Mutations in a minibinder against a Bacillaceae polyketide cyclase

Target, a polyketide cyclase from Bacillaceae (possibly one domain of it): MTVYLSSQTISVFINRPAHEVYEYAYNMENFPQWVSFCQSIQKADEGDAWMMETPYCISEVRVAQKNSFGVLDHRSIPAPGVEICDAMRVITNGDGCEVFLTGFQMPGMSHDKFSQVITTGQQDLNNLKTVLEGRN

Starting minibinder, 82 residues: GKLTEDQILQNIFNADDDIVIQFMDYLEKNSGLEPVPSEIKGWKIVYDFDKKPYRVKYKGKEYIATEEQFVKIAEAFLEAIQ

Co-folded model of the target and the binder:
Amino acid sequence: MTVYLSSQTISVFINRPAHEVYEYAYNMENFPQWVSFCQSIQKADEGDAWMMETPYCISEVRVAQKNSFGVLDHRSIPAPGVEICDAMRVITNGDGCEVFLTGFQMPGMSHDKFSQVITTGQQDLNNLKTVLEGRN
Amino acid sequence: GKLTEDQILQNIFNADDDIVIQFMDYLEKNSGLEPVPSEIKGWKIVYDFDKKPYRVKYKGKEYIATEEQFVKIAEAFLEAIQ
């Protein structure tokens, strides 16, 4: 028996060089500027984790180690044993780049909730585009 | 059958948005926990991430619970809302 979760991939084109987009999104201090549920974020006292304030909880967030492949996977833990994973990558596309994000229907999540999460994720990618294309 | 601790918390925190708010309200009204003042406005769960949440902050008050108390309250909440 194979166990798996439903998944969906969304994307946005950003008319900026991939390295610029990667560096901006890698910097977790920028998270509140584009991630709609992030009210504030603060580096944890120890380790490489960040503590994100949302309307409902304070969640631990970790992002993939800095790399040359454009990978920005991040993991949010709003409670012990509760994990939200977002696979994220920036890939050069012409003079700009494409940002991809894959979300999973985690245990406890209804189909309607998963659809809402994906819609919010697309809006957040659109916010990222607006912020980066509005610089300079 | 019986839900694990992880499944109990998944059914609250991954559920629809209003379920977390209902859980916070339930905890305030039904936990029997002794509140202390808190600087956090609104609902927040604040815990260390070694999987033993001990603090819940709600409307300027903080409620401190053992792991066993917190999970028991969460399980009772899920039972109450079916």
């Amino acid at each position: 028996m194979t166990v798996y979760l439903s998944s969906q991939t969304i994307s946005v084109f950003i008319n900026r060089p991939a390295h610029e987009v990667y560096e901006y999104a890698y910097n977790m201090e920028n998270f509140p500027q584009w991630v709609s549920f992030c009210q504030s974020i603060q580096k944890a006292d120890e380790g490489d984790a960040w503590m994100m304030e949302t309307p409902y909880c304070i969640s631990e967030v970790r992002v993939a180690q800095k790399n040359s492949f454009g990978v920005l996977d991040h993991r949010s833990i709003p409670a012990p044993g509760v994990e939200i994973c977002d696979a994220m990558r920036v890939i050069t596309n012409g003079d700009g780049c494409e940002v991809f994000l894959t979300g999973f229907q985690m245990p406890g999540m209804s189909h309607d909730k998963f659809s809402q999460v994906i819609t919010t994720g697309q809006q957040d990618l659109n916010n990222l585009k607006t912020v980066l294309e509005g610089r300079n | 059958g019986k839900l694990t601790e992880d499944q109990i918390l998944q059914n609250i925190f991954n559920a629809d948005d209003d379920i977390v708010i209902q859980f916070m309200d339930y905890l305030e009204k039904n936990s029997g926990l002794e509140p202390v003042p808190s600087e956090i406005k609104g609902w927040k769960i604040v815990y260390d991430f070694d999987k033993k949440p001990y603090r819940v902050k709600y409307k300027g008050k903080e409620y401190i619970a053992t792991e066993e108390q917190f999970v028991k309250i969460a399980e009772a909440f899920l039972e109450a809302i079916q």

The site spanned three main stretches of target strand and loop: Glu53 to Ile58, Pro78 to Ile84, and Met106 to Ser110, with helical Lys113 nearby. The binder's first helix lay against the latter two stretches, while its first strand ran along the first stretch and reached the target's Pro78 to Pro80. All structures and binding outcomes here are computed predictions, with no experiment behind them. Each round mutated the incumbent, the best binder up to that point.

In round 1, Gln10Glu + Ile40Arg was predicted to be highly beneficial for binding relative to the starting design, and became the incumbent. Loop residue Ile40 had only grazed target Ile58, whereas the longer arginine hydrogen-bonded to the backbone of target Pro55. In the first helix, Glu10 stayed against target Pro107 but lost glutamine's bond to the target's Gly81 backbone. Binder Phe13 gained contact with target Pro78, and target Lys113 exchanged a salt bridge with binder Asp17 for bonds to the backbones of binder Asn14 and Ala15. Neither mutation could be credited alone.

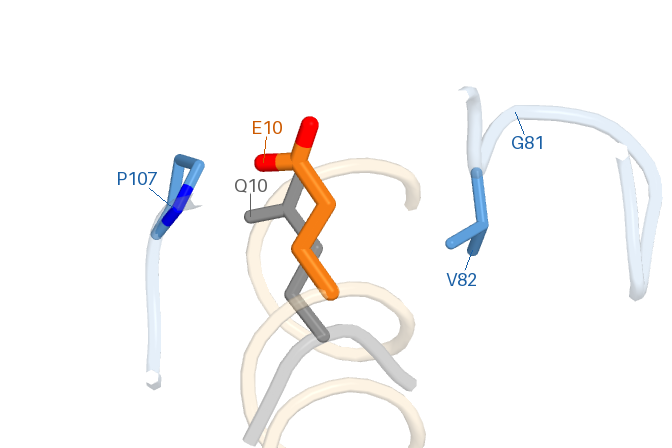
Gln10Glu, with the old side chain gray, the new one orange, and target Gly81, Val82 and Pro107 blue. Dashes in these pictures mark polar contacts in a single prediction; the discussion ignores those that don't recur across predictions.

Round 2 assessed Arg40Met, and the computed verdict was strongly detrimental. The variant could not be placed reliably on the target. Methionine is long and flexible but lacks arginine's charge and hydrogen-bond donors, which suggested that the bond to target Pro55 mattered.

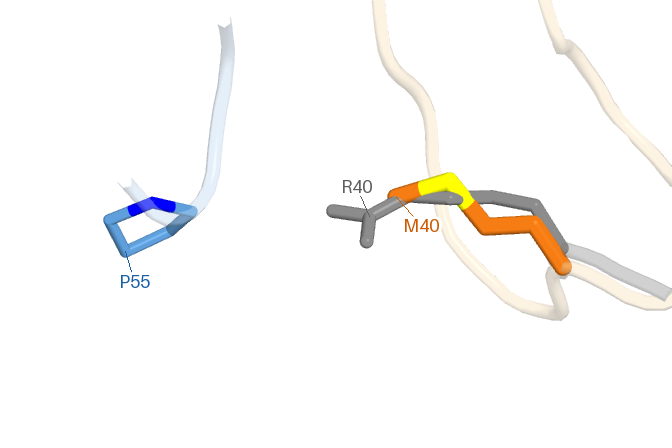
Arg40Met, laid onto the earlier design's pose, with target Pro55.

In round 3, Asn14Ser + Ala15Gln probably left the binder holding the target far less tightly, by prediction. Binder Asn14 had bonded to the target's Pro107 backbone and touched its Gly108, and both mutated positions had offered their backbones to target Lys113. No dependable complex emerged, and the two effects could not be separated.

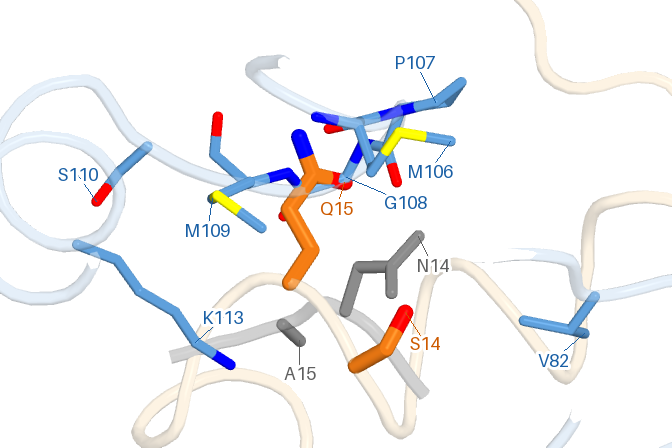
Asn14Ser + Ala15Gln, overlaid on the earlier pose, with target Met106 to Ser110 and Lys113.

For Asn14Val + Trp43Leu, in round 4, the model expected binding to fall sharply. Valine could not make asparagine's side-chain bond to target Pro107, and leucine removed the first-strand aromatic ring that had rested on target Tyr56. The binding mode became uncertain, and either change could have been responsible.

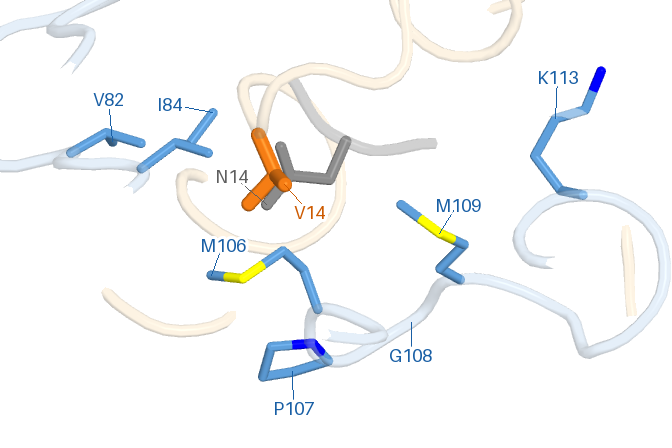
Asn14Val among target Val82, Ile84, Met106 to Met109 and Lys113.

Round 5's Asp16Glu was predicted to be very detrimental relative to the incumbent. Asp16, in the loop after the binder's first helix, had hydrogen-bonded to target Ser110, and the variant found no convincing placement. Glutamate keeps the charge but adds a methylene, so reach may have mattered here.

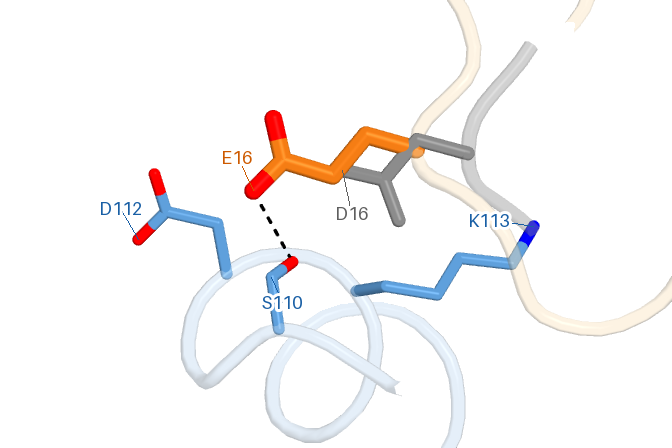
Asp16Glu beside target Ser110, Asp112 and Lys113.

Round 6 tried Glu10Met + Ala15Arg, with a modelled verdict of much weaker binding. Binder Glu10 had leaned on target Pro107, and the binder's Ala15 backbone had bonded to target Lys113. Arginine might have been repelled by that lysine, but with two mutations and no trustworthy structure this remained a guess.

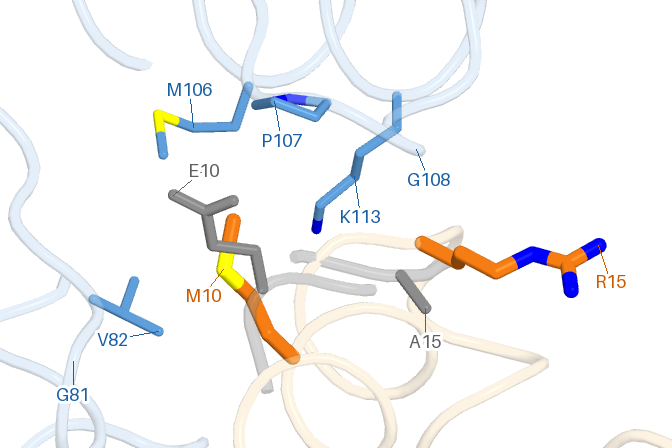
Glu10Met + Ala15Arg with target Gly81, Val82, Pro107 and Lys113.

In round 7, Trp43Leu alone probably loosened binding greatly, according to the model. The complex was again poorly defined. Leucine presumably could not replace tryptophan's broad, flat face against target Tyr56. This mutation was enough to account for round 4, leaving the effect of Asn14Val unknown.

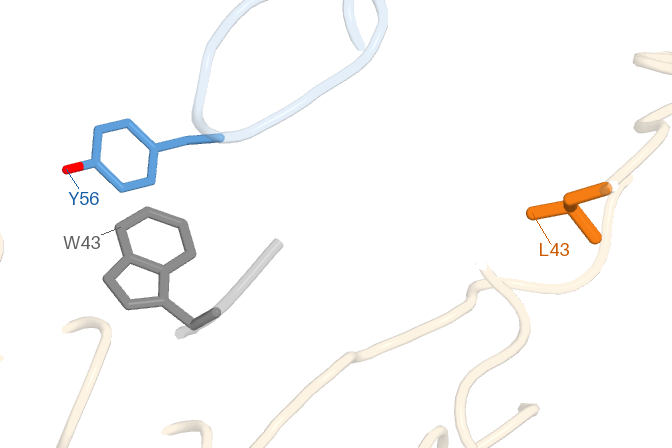
Trp43Leu, superimposed on the earlier pose, with target Tyr56.

For round 8's Asp17Trp, binding was expected to drop steeply. Asp17, in the binder's second helix, had only brushed target Tyr56, and tryptophan yielded no reliable arrangement. So faint a contact did not explain the loss, though added bulk or lost charge might have.

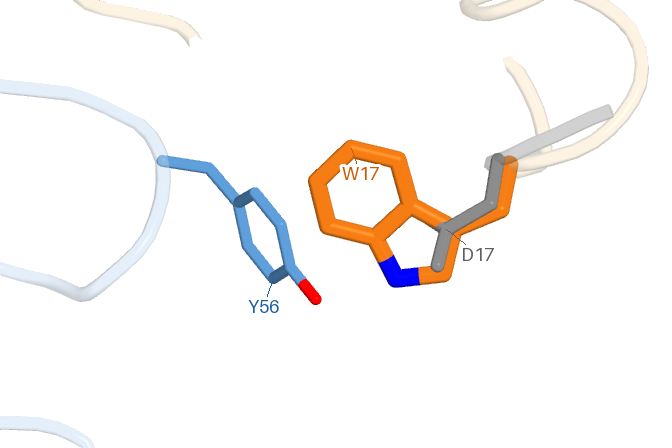
Asp17Trp, laid onto the earlier pose, with target Tyr56.

Lys44Thr, in round 9, was predicted to be strongly detrimental compared with the incumbent. From the binder's first strand, Lys44 had formed a salt bridge with target Glu53, bonded to the target's Thr54 backbone and lain along its Pro55, Tyr56 and Cys57. Threonine kept only the Tyr56 contact, and binder Asn14 lost its backbone bond to target Lys113. A short, neutral side chain apparently replaced neither lysine's charged tip nor its long stem.

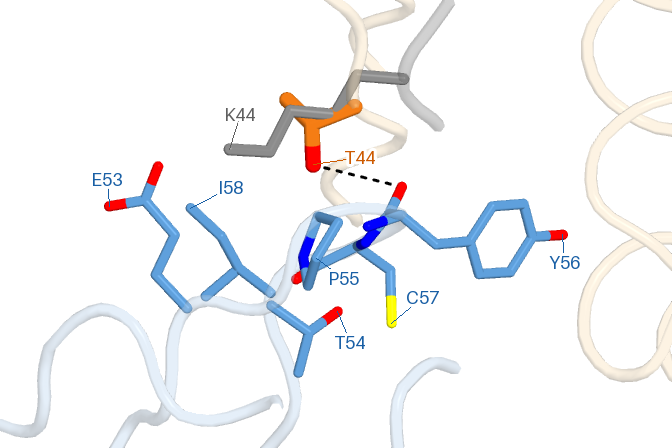
Lys44Thr along target Glu53 to Ile58.

Round 10 evaluated Ile45Trp, and the computed verdict was far worse. Binder Ile45 had paired backbone to backbone with target Tyr56 in the incumbent (with target Ile58 in the starting design). That bond does not directly involve the side chain, so it did not explain why the variant lacked a credible placement. The large ring may have disturbed the strand.

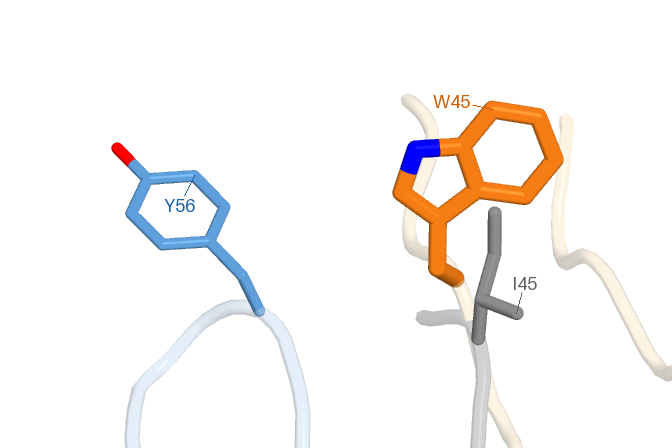
Ile45Trp next to target Tyr56.

In round 11, Leu9Phe + Arg40Leu probably made the modelled binding much looser. Leu9, in the first helix, had just reached target Pro80 and Val82, while leucine at position 40 could not keep arginine's bond to target Pro55. The resulting ill-defined complex echoed Arg40Met, although Leu9Phe could also have contributed.

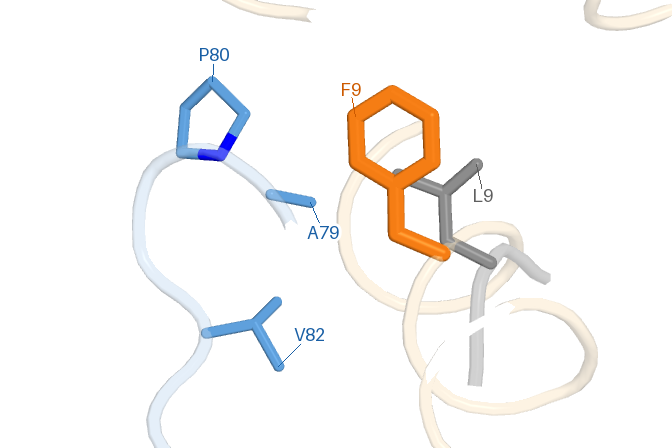
Leu9Phe near target Ala79, Pro80 and Val82.

For Ile45Tyr, in round 12, the model expected a large fall in binding. The structure was too uncertain to show whether the backbone pairing with target Tyr56 survived. Two aromatics had now fared alike, suggesting that this strand position suited a smaller, beta-branched residue.

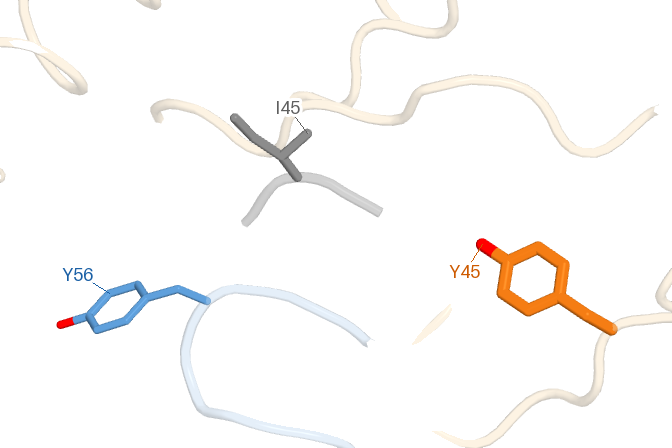
Ile45Tyr, overlaid on the earlier pose, with target Tyr56.

Round 13's Phe13Ile was predicted to be very harmful to binding relative to the incumbent. The ring had extended from the first helix over target Pro78, Ala79 and Val82, and without it no clear binding mode appeared. Isoleucine is also hydrophobic, but was perhaps too short to span that patch.

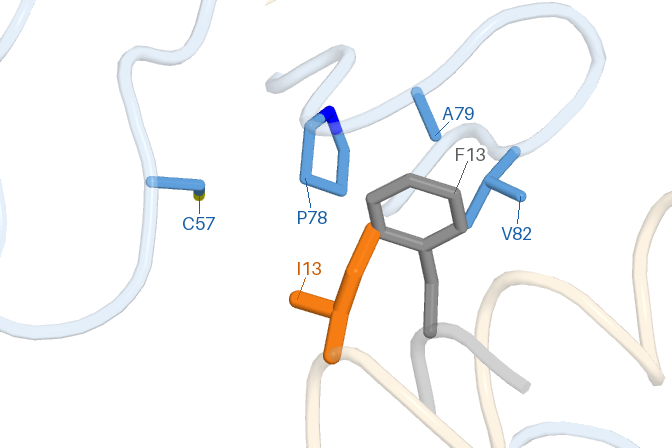
Phe13Ile with target Cys57, Pro78, Ala79 and Val82.

Round 14 took Leu9Phe alone, and the predicted verdict was strongly detrimental. Leucine's glancing contacts with target Pro80 and Val82 gave little reason why the variant could not be positioned with confidence, though there may have been no room for a ring. Round 11 therefore could not be blamed on Arg40Leu alone.

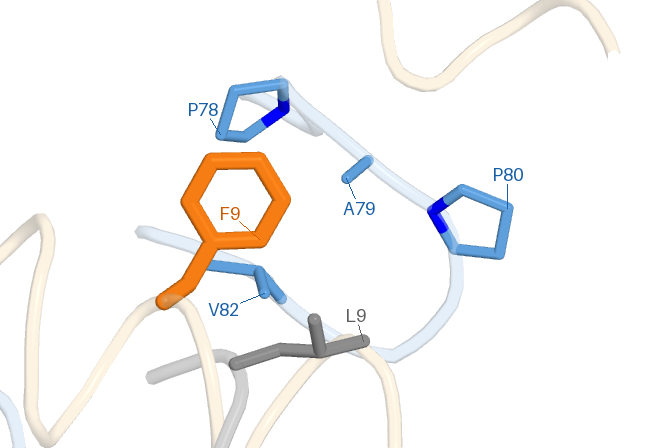
Leu9Phe, superimposed on the earlier pose, with target Pro78 to Pro80 and Val82.

In round 15, Trp43Phe probably left the binder attached less tightly, as modelled. Phenylalanine still met target Tyr56, and binder Asp17 gained packing and a hydrogen bond there. However, binder Asn14 and Arg40 lost their respective bonds to target Lys113 and Pro55, and binder Phe49 left target Glu60. The penalty was milder than with leucine, so a smaller aromatic seemed to do part of tryptophan's job.

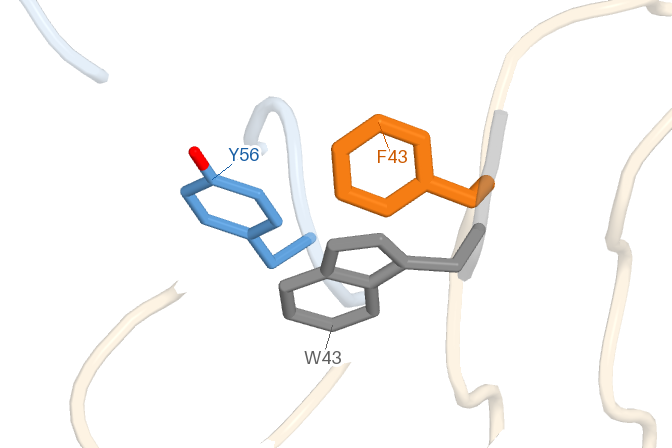
Trp43Phe beside target Tyr56.

For Asn14Phe, in round 16, the model expected binding to rise, and the variant became the incumbent, retaining Glu10 and Arg40. Position 14 gave up its bonds to target Pro107 and Lys113 and its contact with target Gly108. The ring instead settled against target Val82, Ile84, Met106 and Met109, while binder Leu9 closed onto target Val82. Covering this hydrophobic cluster plausibly outweighed hydrogen bonds for which water competes.

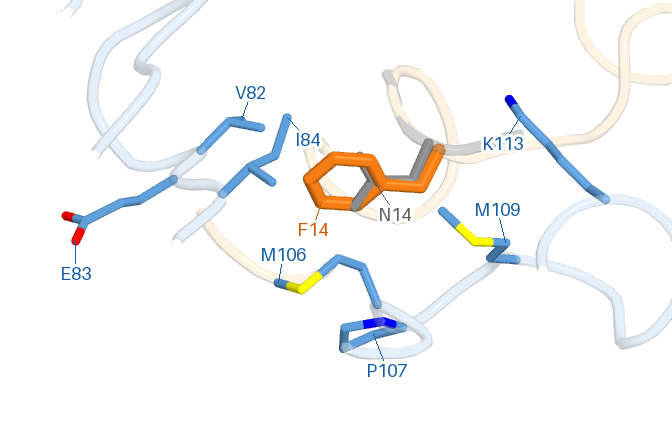
Asn14Phe among target Val82, Ile84, Met106 and Met109.

In round 17, Asp6Asn + Asp16Pro was predicted to be highly detrimental relative to the new incumbent. Asp6, in the first helix, had touched target Gly81, and binder Asp16 had bonded to target Ser110. No reliable complex remained. Proline removes the carboxylate and constrains the loop, making it a plausible but unisolated cause.

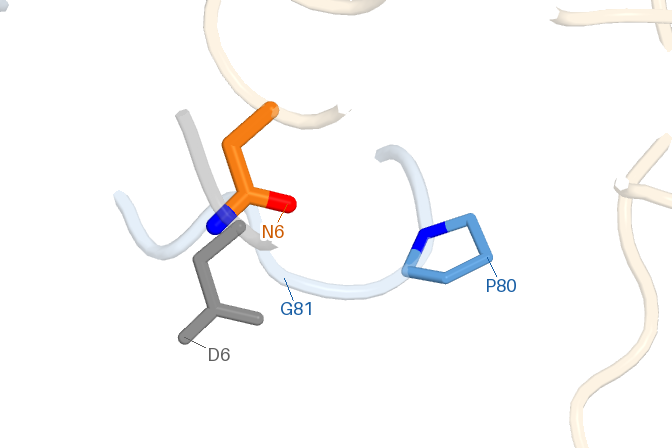
Asp6Asn near target Pro80 and Gly81.

Round 18 assessed Phe14Asp + Lys44Ser, with a computed verdict of far weaker binding. Aspartate put a charge where the ring had met the target's hydrophobic cluster, and serine could not form lysine's salt bridge to target Glu53. Either could explain why the binder found no settled position.

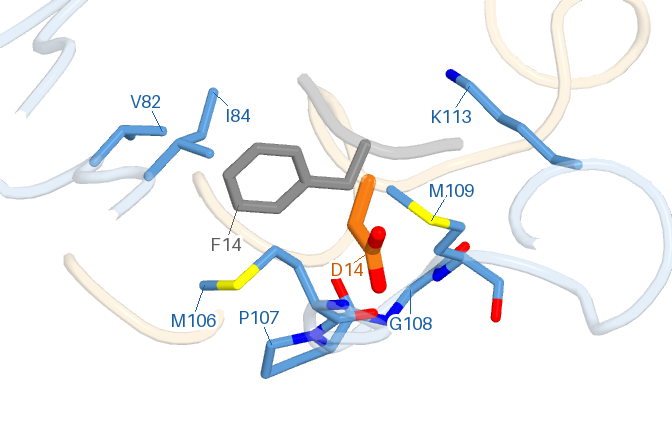
Phe14Asp, laid onto the earlier pose, with target Val82, Ile84, Met106 and Met109.

In round 19, Lys44Leu probably weakened binding, by prediction. Leucine stayed against target Tyr56 and Cys57 but lost the links to target Glu53, Thr54 and Pro55. It seemed to mimic part of lysine's hydrocarbon stem while, like threonine, offering no substitute for the charged tip.

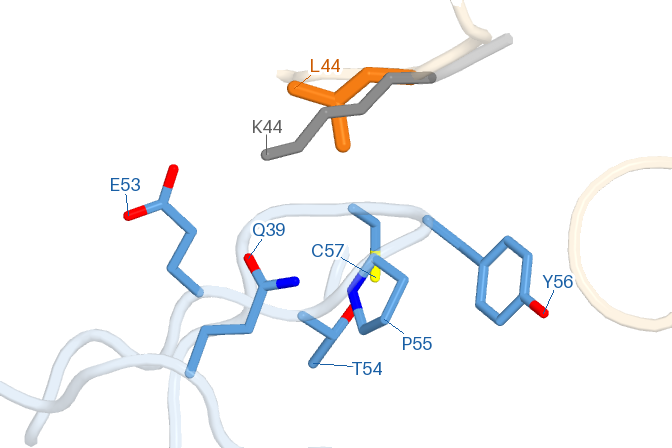
Lys44Leu with target Gln39 and Glu53 to Cys57.

The best design overall came from round 16 and carried Gln10Glu + Asn14Phe + Ile40Arg. It was predicted to bind far better than the starting design, through a confidently modelled interface.

Final sequence: GKLTEDQILENIFFADDDIVIQFMDYLEKNSGLEPVPSERKGWKIVYDFDKKPYRVKYKGKEYIATEEQFVKIAEAFLEAIQ

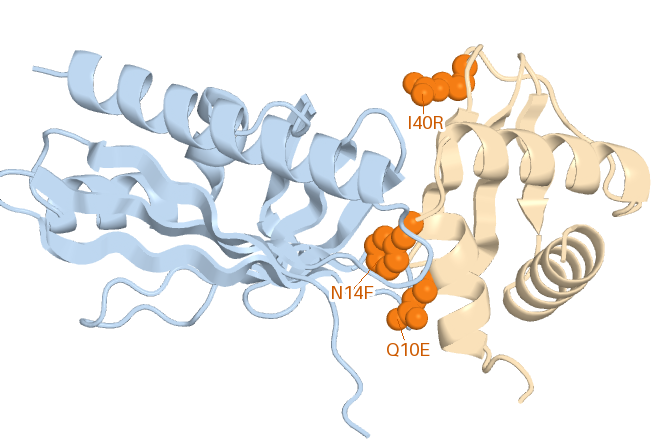
The whole final complex, with the target pale blue, the binder pale orange and side chains that differ from the start as orange spheres.

On the binder's first helix, the predictions favored phenylalanine at 13, over target Pro78, Ala79 and Val82, and at 14, against target Val82, Ile84, Met106 and Met109, with leucine beside them at 9. On the first strand they favored a large aromatic at 43 against target Tyr56, lysine at 44 reaching target Glu53 and Thr54, and isoleucine at 45, where the backbones paired. Binder Val46 and Tyr47 added packing but were never varied. In the loops, the preferred residues were hydrogen-bonding ones: aspartate at 16 for target Ser110 and arginine at 40 for the target's Pro55 backbone.

The predictions argued against aromatic bulk at binder positions 9, 17 and 45, smaller side chains at 13 and 43, a longer acid at 16, and neutral replacements at 40 and 44. Among the mutations tried, an added ring improved predicted binding only where the target offered an uncovered hydrophobic cluster to receive it.